Editing a nanobody against PrtN

The target is the pyocin activator protein PrtN from Pseudoalteromonas luteoviolacea: MSAVSGNLPSGSTHSDSGKPDFEKVLVAKYGVLIPPAEVWRVLGYPSHNAYRKAIQKKELPIPVFQINNRKGRFAFSIDVANWMNRIWEEKVTKNI

The starting nanobody, numbered sequentially along its chain, is: QVQLQESGGGLVQAGGSLRLSCTASGRTSIIGSMGWFRQAPGKEREFVATVIRSGSFTDYADSVKGRFTISRDNAKNTVYLQMNSLKPEDTAVYYCAASKNYFSDKPSRVDYWGQGTQVTVSS

The predicted pose of the binder on its target:
């Protein structure tokens, strides 16, 4: 579900359109930072190798980044949620 | 369809400042990032600056770092480019750019372009 949509008056996990509150869902599961071991799964890559190739080709839909003294690349839950909202808008609202 | 409209271009003396604006309209909910490219006569279009929707990521071309600042007002679907300490080599048509994802260098990652606004910096 979305980690918050802006359409509801409170912190519901769904908006008026039935859209999940992707930010709330992601933050509830991961907090504000998605750990490197989970980023590729959350982005829907079929394998870590497919994800690494996408990084190399600069094909990721959001920025991922390194943090000093920590291994791997993180993503912000808000950036993943915004990406999920864009997918939702493209696939769901086009079918109206 | 997303439409981008630039404003704020013009003629300014070297050392001066300008602020460009670009407002997105249409299906703006699918925009993940907005920013600016520029093109001087006889040259290829080059990256200037970008910001993603959350504001968590910005990037600048090396030639403008420290002088230009990009910012975004999501409520107005508008991106701004504050250009300070302008130089004659900043003279170009500035194009607003938007992508469903994000971009930081090649124009091929851009999904939508504005019409461009002329910036002329005289010595």
């Amino acid at each position: 579900m979305s980690a918050v949509s802006g359409n509801l008056p409170s912190g519901s996990t769904h908006s008026d359109s039935g859209k999940p509150d992707f930010e709330k869902v992601l933050v509830a599961k991961y907090g504000v930072l998605i750990p490197p071991a989970e980023v590729w799964r959350v982005l829907g890559y079929p394998s870590h190798n497919a994800y690494r190739k996408a990084i190399q080709k600069k094909e990721l839909p959001i920025p991922v980044f390194q943090i000093n003294n920590r291994k791997g690349r993180f993503a912000f839950s808000i950036d993943v949620a915004n990406w999920m909202n864009r997918i939702w808008e493209e696939k769901v609202t086009k079918n109206i | 369809q997303v439409q981008l409209q630039e404003s704020g271009g013009g003629l300014v003396q070297a050392g001066g400042s300008l602020r460009l604006s670009c407002t997105a309209s249409g299906r703006t909910s699918i925009i993940g990032s907005m920013g600016w490219f520029r093109q001087a006569p006889g040259k290829e279009r080059e990256f200037v600056a970008t910001v993603i929707r959350s504001g968590s990521f910005t990037d600048y071309a090396d030639s403008v770092k420290g002088r230009f600042t990009i910012s975004r007002d999501n409520a107005k679907n508008t991106v701004y480019l504050q250009m300070n300490s302008l130089k004659p080599e900043d003279t170009a048509v500035y194009y607003c750019a938007a992508s469903k994802n994000y971009f930081s260098d090649k124009p091929s990652r851009v999904d939508y372009w504005g019409q461009g606004t002329q910036v002329t910096v005289s010595s």

Every structure and binding outcome here is a prediction from a computed model, and none has been measured.

The first design is R27Y/I52K. The binder's R27, in CDR1, hydrogen-bonds to target T93, and its I52, in CDR2, rests against target P63. Does this variant hold the target any differently from the starting nanobody, our current lead?

Yes, its predicted hold is far weaker, and the model cannot place it reliably. Tyrosine may fail to replace arginine's hydrogen bond, or lysine may bring an unwelcome charge to a nonpolar contact. Either edit could be responsible.

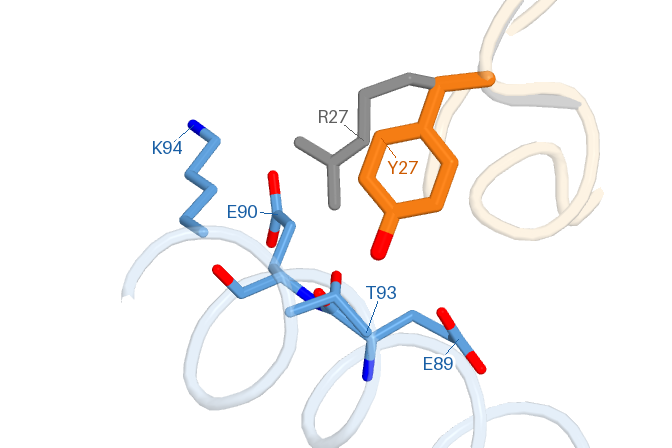
R27Y is laid onto the earlier pose near target E89, E90, T93 and K94, with the old side chain gray, the new one orange and target residues blue. Here and below, any dashes link polar atoms that lie close in one sampled model; a bond that most other predictions lack is treated as absent in the text.

In CDR1, the binder's G32 only grazes target R86. In CDR2, its S56 lies against target F76 and hydrogen-bonds to D79. How would you characterise the effect of G32R/S56A on the bound state?

The modelled complex is greatly destabilised, with no dependable pose. Alanine lacks the hydroxyl that bonds to D79, while arginine adds bulk and positive charge near the target's R86. Both are plausible costs, and this design cannot separate them.

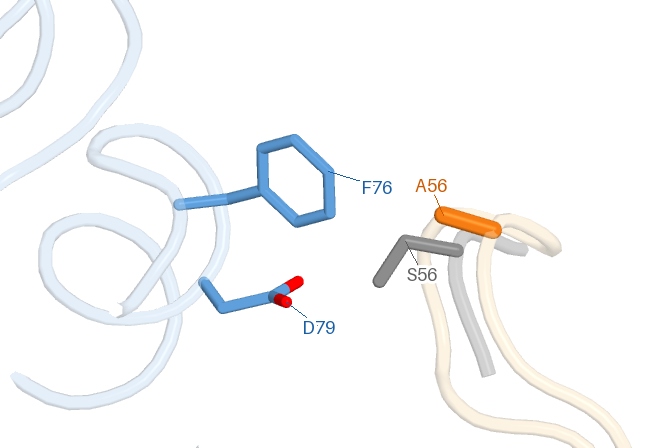
S56A is overlaid on the earlier pose beside target F76 and D79.

The binder's S54, in CDR2, touches target I78 and also hydrogen-bonds to D79. Its Y102, in CDR3, lies against I62 and P63 in a target loop. How does S54N/Y102K look for binding?

Poor: predicted binding deteriorates sharply, and no convincing complex emerges. Lysine is probably a bad substitute for an aromatic ring on that nonpolar loop, and asparagine may be too large for the serine's place. The loss belongs to the pair.

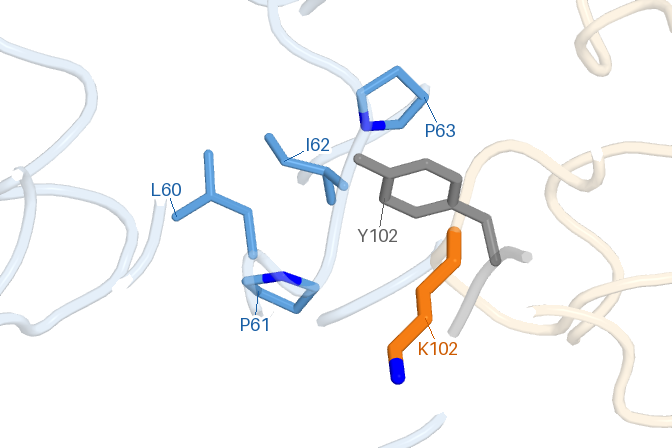
Y102K is shown with target L60, P61, I62 and P63.

Consider S56D on its own, replacing the binder serine that touches target F76 and bonds to D79. Does it raise, lower or preserve binding?

It lowers predicted binding a great deal, leaving the pose uncertain. Serine can donate a hydrogen bond to D79, whereas a charged aspartate cannot and would likely repel it.

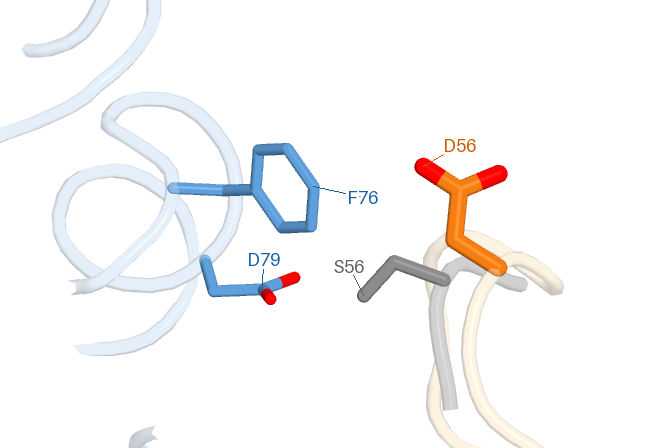
S56D is placed on the earlier pose next to target F76 and D79.

S56T puts threonine at the same binder position, facing target F76 and D79. Is this variant predicted to bind more strongly?

No, it appears comparable, so the current lead keeps its serine. T56 maintains both contacts, and the binder's R109 gains a hydrogen bond to the backbone of target E59 without a clear benefit. The shared hydroxyl probably explains why threonine can stand in for serine.

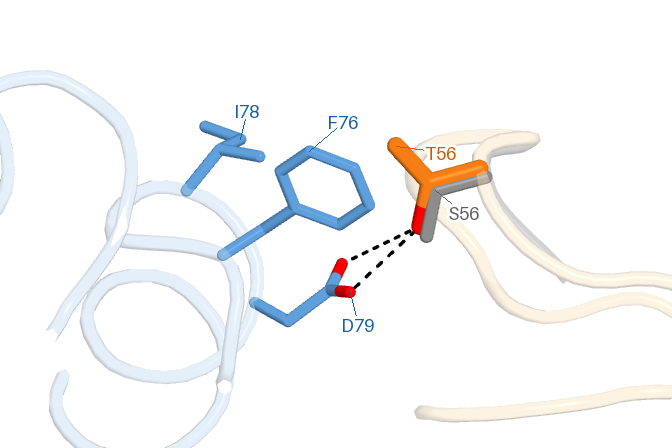
S56T appears alongside target F76, I78 and D79.

The binder's S29, in CDR1, touches target E89. Its R53, in CDR2, lies against target N82 and close to the similarly charged R86. If S29P/R53W were the only difference from the current lead, would binding stay the same?

No, it is predicted to fall steeply, and the model finds no trustworthy arrangement. Any relief from removing the like charge is not enough. Proline may distort CDR1, or tryptophan may not fit beside N82.

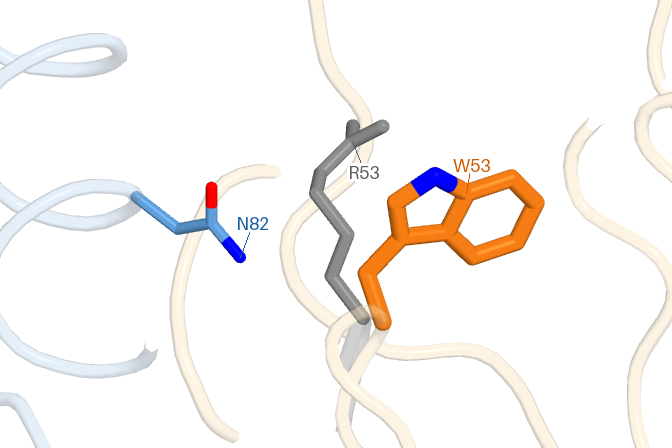
R53W is shown with target N82.

In CDR3, the binder's N101 sits against target P61. If we swap in N101F, does the hold on the target change?

Yes, the binder is predicted to lose much of its hold, and its position becomes unclear. Aromatic rings often pair well with proline, but this spot may only have room for a small, polar side chain.

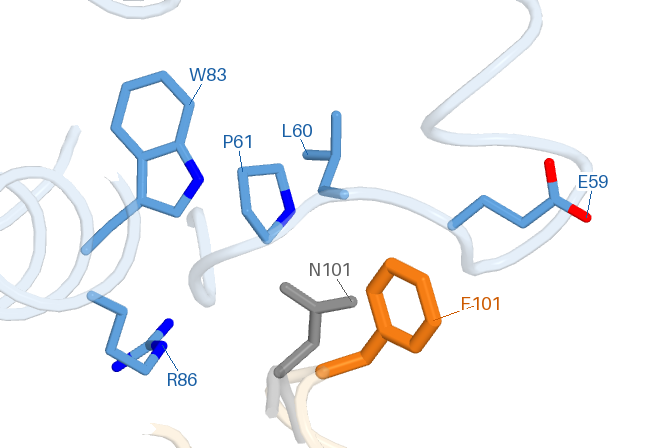
N101F is drawn among target E59, L60, P61, W83 and R86.

S54M replaces the binder serine that touches target I78 and bonds to D79. What does it do to the bound state?

It strongly destabilises the predicted complex, which has no reliable pose. Methionine might seem a good neighbour for isoleucine, but it is longer than serine and gives up the hydroxyl. This single edit suggests that small size, the bond to D79, or both matter here.

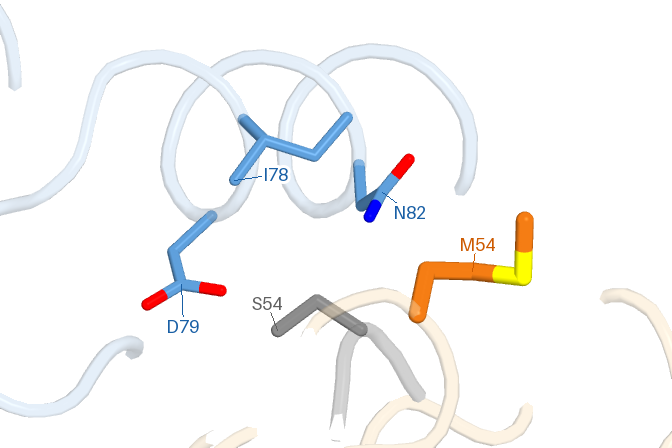
S54M is shown beside target I78, D79 and N82.

The binder's F57, in CDR2, rests on target P63, and its N101 rests on target P61. How does F57W/N101D look for binding?

Promising: predicted binding improves, and this design becomes the current lead. W57 keeps the contact with P63 and extends to target F65, while D101 stays against P61. The larger ring may cover more nonpolar surface. Aspartate, unlike phenylalanine, preserves asparagine's size, and its charge may suit the nearby target R86, although no salt bridge is seen. Neither edit can take the credit alone, and both are carried forward.

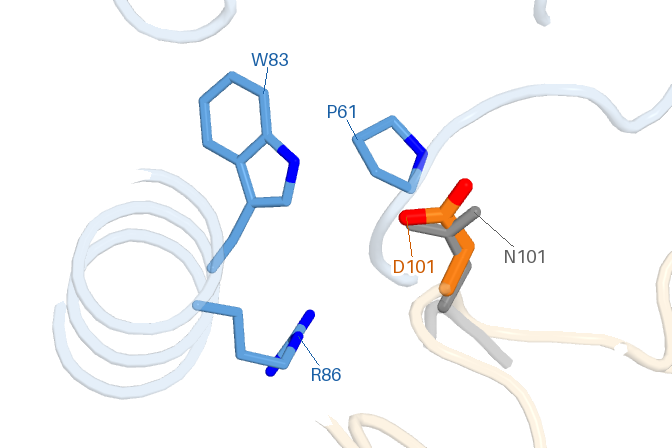
N101D is shown with target P61, W83 and R86.

Consider S56G, which removes the binder side chain that meets target F76 and D79. Relative to the new lead, does it raise, lower or preserve binding?

It lowers the predicted strength. G56 makes no lasting contact with the target, and the interface shifts. The binder's W57 now touches F76, its I30 touches E90, and its R27 trades the bond to T93 for one to the backbone of E90. Its S54 also loses contact with I78. These adjustments apparently cannot make up for the missing hydroxyl, which fits serine and threonine being the best residues tried here.

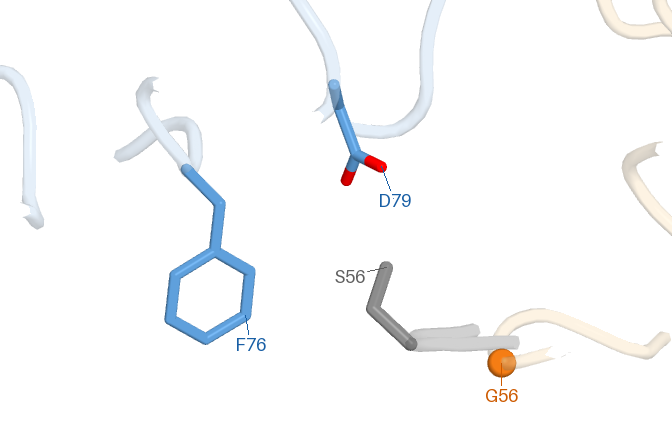
S56G is pictured with target F76 and D79.

In the current lead, R109 of CDR3 touches target E59 and hydrogen-bonds to the backbone of E59 and L60. Is R109E predicted to bind more strongly?

No, it appears to bind far more weakly, and the model cannot settle on a complex. Arginine donates hydrogen bonds to backbone carbonyls, which glutamate cannot do. The reversed charge would probably also repel E59.

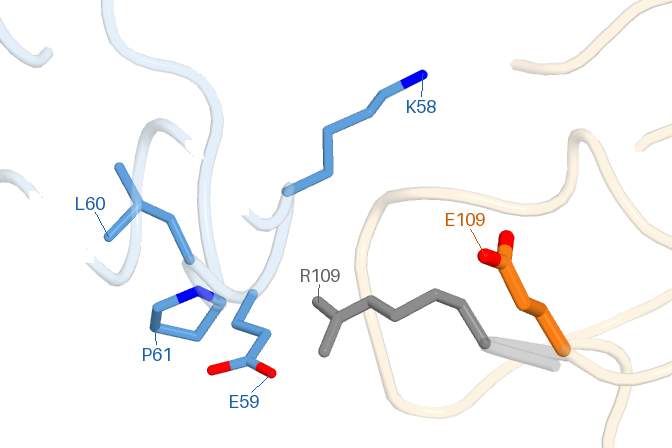
R109E is displayed near target K58, E59, L60 and P61.

The binder's I30, in CDR1, only brushes target R86 and E89. If I30D were the only change to the current lead, would binding remain the same?

No, it is expected to decrease. D30 makes just a glancing contact, now with target K58. Such faint contacts do not explain the loss, though isoleucine may help to shape CDR1.

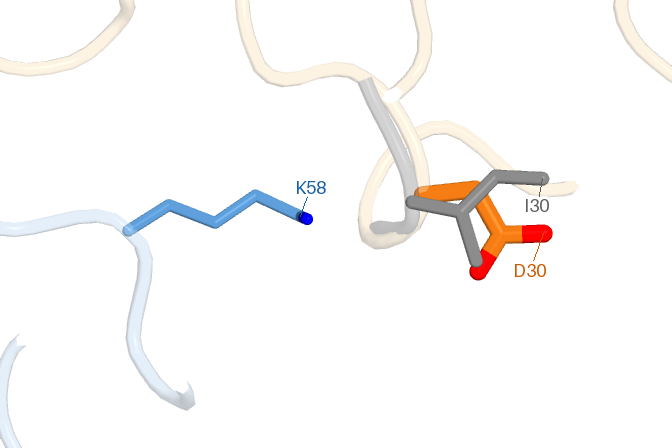
I30D is shown near target K58, with the old binder laid onto the new pose.

The binder's I31, in CDR1, lightly touches target R86, while its I52 now fits against target I62, P63 and D79. With I31F/I52V swapped in, does it hold on any differently?

Yes, its predicted hold weakens. F31 still only skims R86, and V52 keeps P63 but loses I62 and D79. Valine is one carbon shorter than isoleucine and may leave a gap, although the edit at 31 could also contribute.

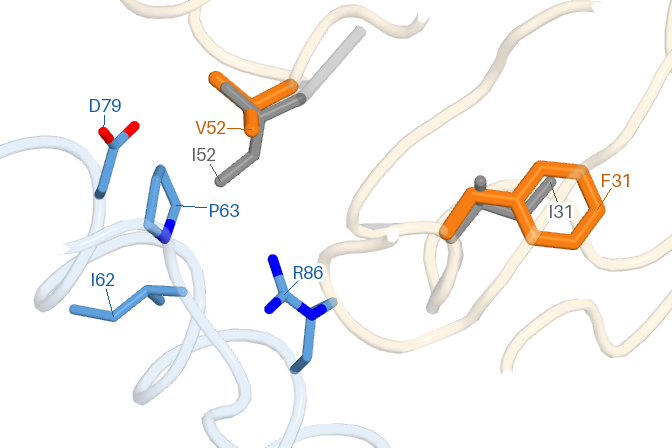
I31F and I52V are shown with target I62, P63, D79 and R86.

I30P/S54D changes one binder residue that brushes target R86 and E89, and another that touches I78 and bonds to D79. How would you describe its impact on the bound state?

The computed complex is severely destabilised, with no credible pose. Aspartate at 54 would face the negative D79 without a hydroxyl to offer, and proline may strain CDR1. Other single edits at both positions were already unfavourable, so either could be at fault.

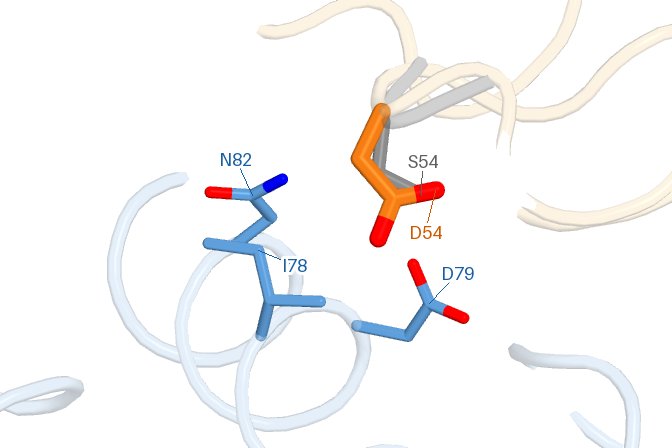
S54D is superimposed on the earlier pose beside target I78, D79 and N82.

I31P/I52V again alters the binder's light contact with target R86 and its fit against I62, P63 and D79. How does this pairing look?

Poor: predicted binding falls far below that of the current lead, and the placement is unreliable. I31F/I52V shares the valine and lost less, so proline appears to be the more damaging choice at 31. It restricts the backbone and may bend CDR1 out of shape.

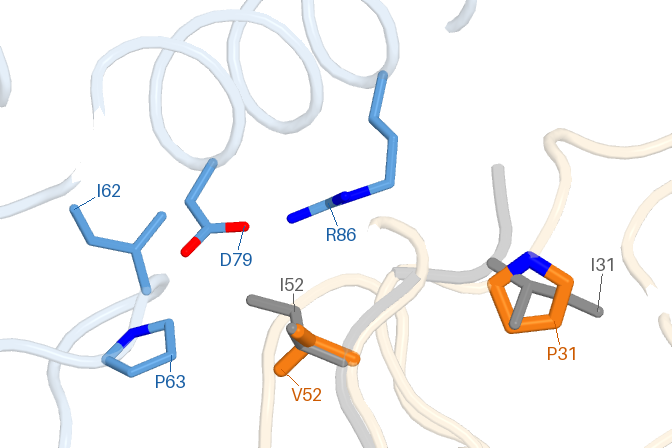
I31P and I52V appear with target I62, P63, D79 and R86.

Consider W57R, replacing the binder tryptophan that lies against target P63 and F65. Does it raise, lower or preserve binding?

It raises predicted binding, and the design becomes the current lead. R57 still rests on P63, presumably through its carbon chain, but no longer reaches F65. The contacts do not explain the gain, though they show that neither an aromatic ring here nor the F65 contact is required.

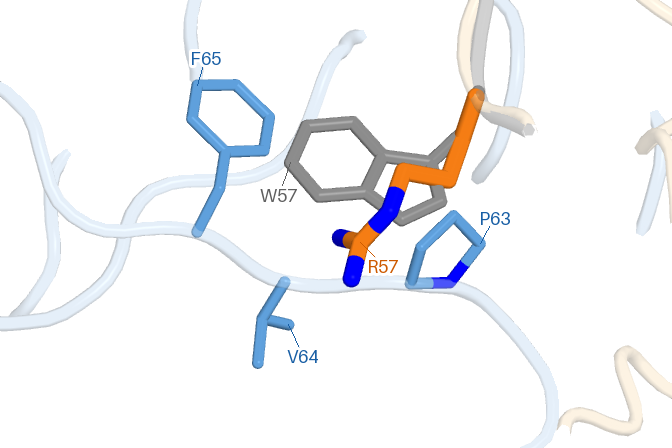
W57R is shown beside target P63, V64 and F65.

The best design overall carries F57R/N101D relative to the start. It is predicted to bind far better, with moderate confidence in the modelled interface.

Its sequence is: QVQLQESGGGLVQAGGSLRLSCTASGRTSIIGSMGWFRQAPGKEREFVATVIRSGSRTDYADSVKGRFTISRDNAKNTVYLQMNSLKPEDTAVYYCAASKDYFSDKPSRVDYWGQGTQVTVSS

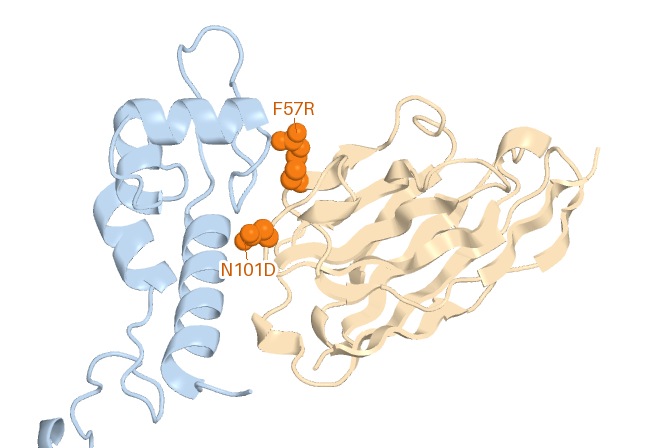
The final complex has the target in pale blue, the binder in pale orange and the side chains that differ from the start as orange spheres.

The predictions favour a binder that covers the target's nonpolar P61, I62 and P63 with I52, R57, D101 and Y102. Arginine is the best residue tried at 57, and a small polar side chain suits 101. Isoleucine at 52 and tyrosine at 102 seem worth keeping, though they were only changed in paired edits. Target D79 appears to want small hydroxyl donors: serine at binder position 54, and serine or threonine at 56.

Around this centre, the binder's R109 donates hydrogen bonds to the backbone of target E59 and L60, and its R27 bonds to T93 and the backbone of E89. Its D105 forms a salt bridge with target K58, a pairing that was never varied. The models disfavour acidic residues facing D79 or E59, bulky nonpolar groups at 54 or 101, and loss of the hydroxyl at 56. Every design with a new proline in CDR1 also fared far worse, always alongside a second edit, so the predictions favour leaving that loop as it is.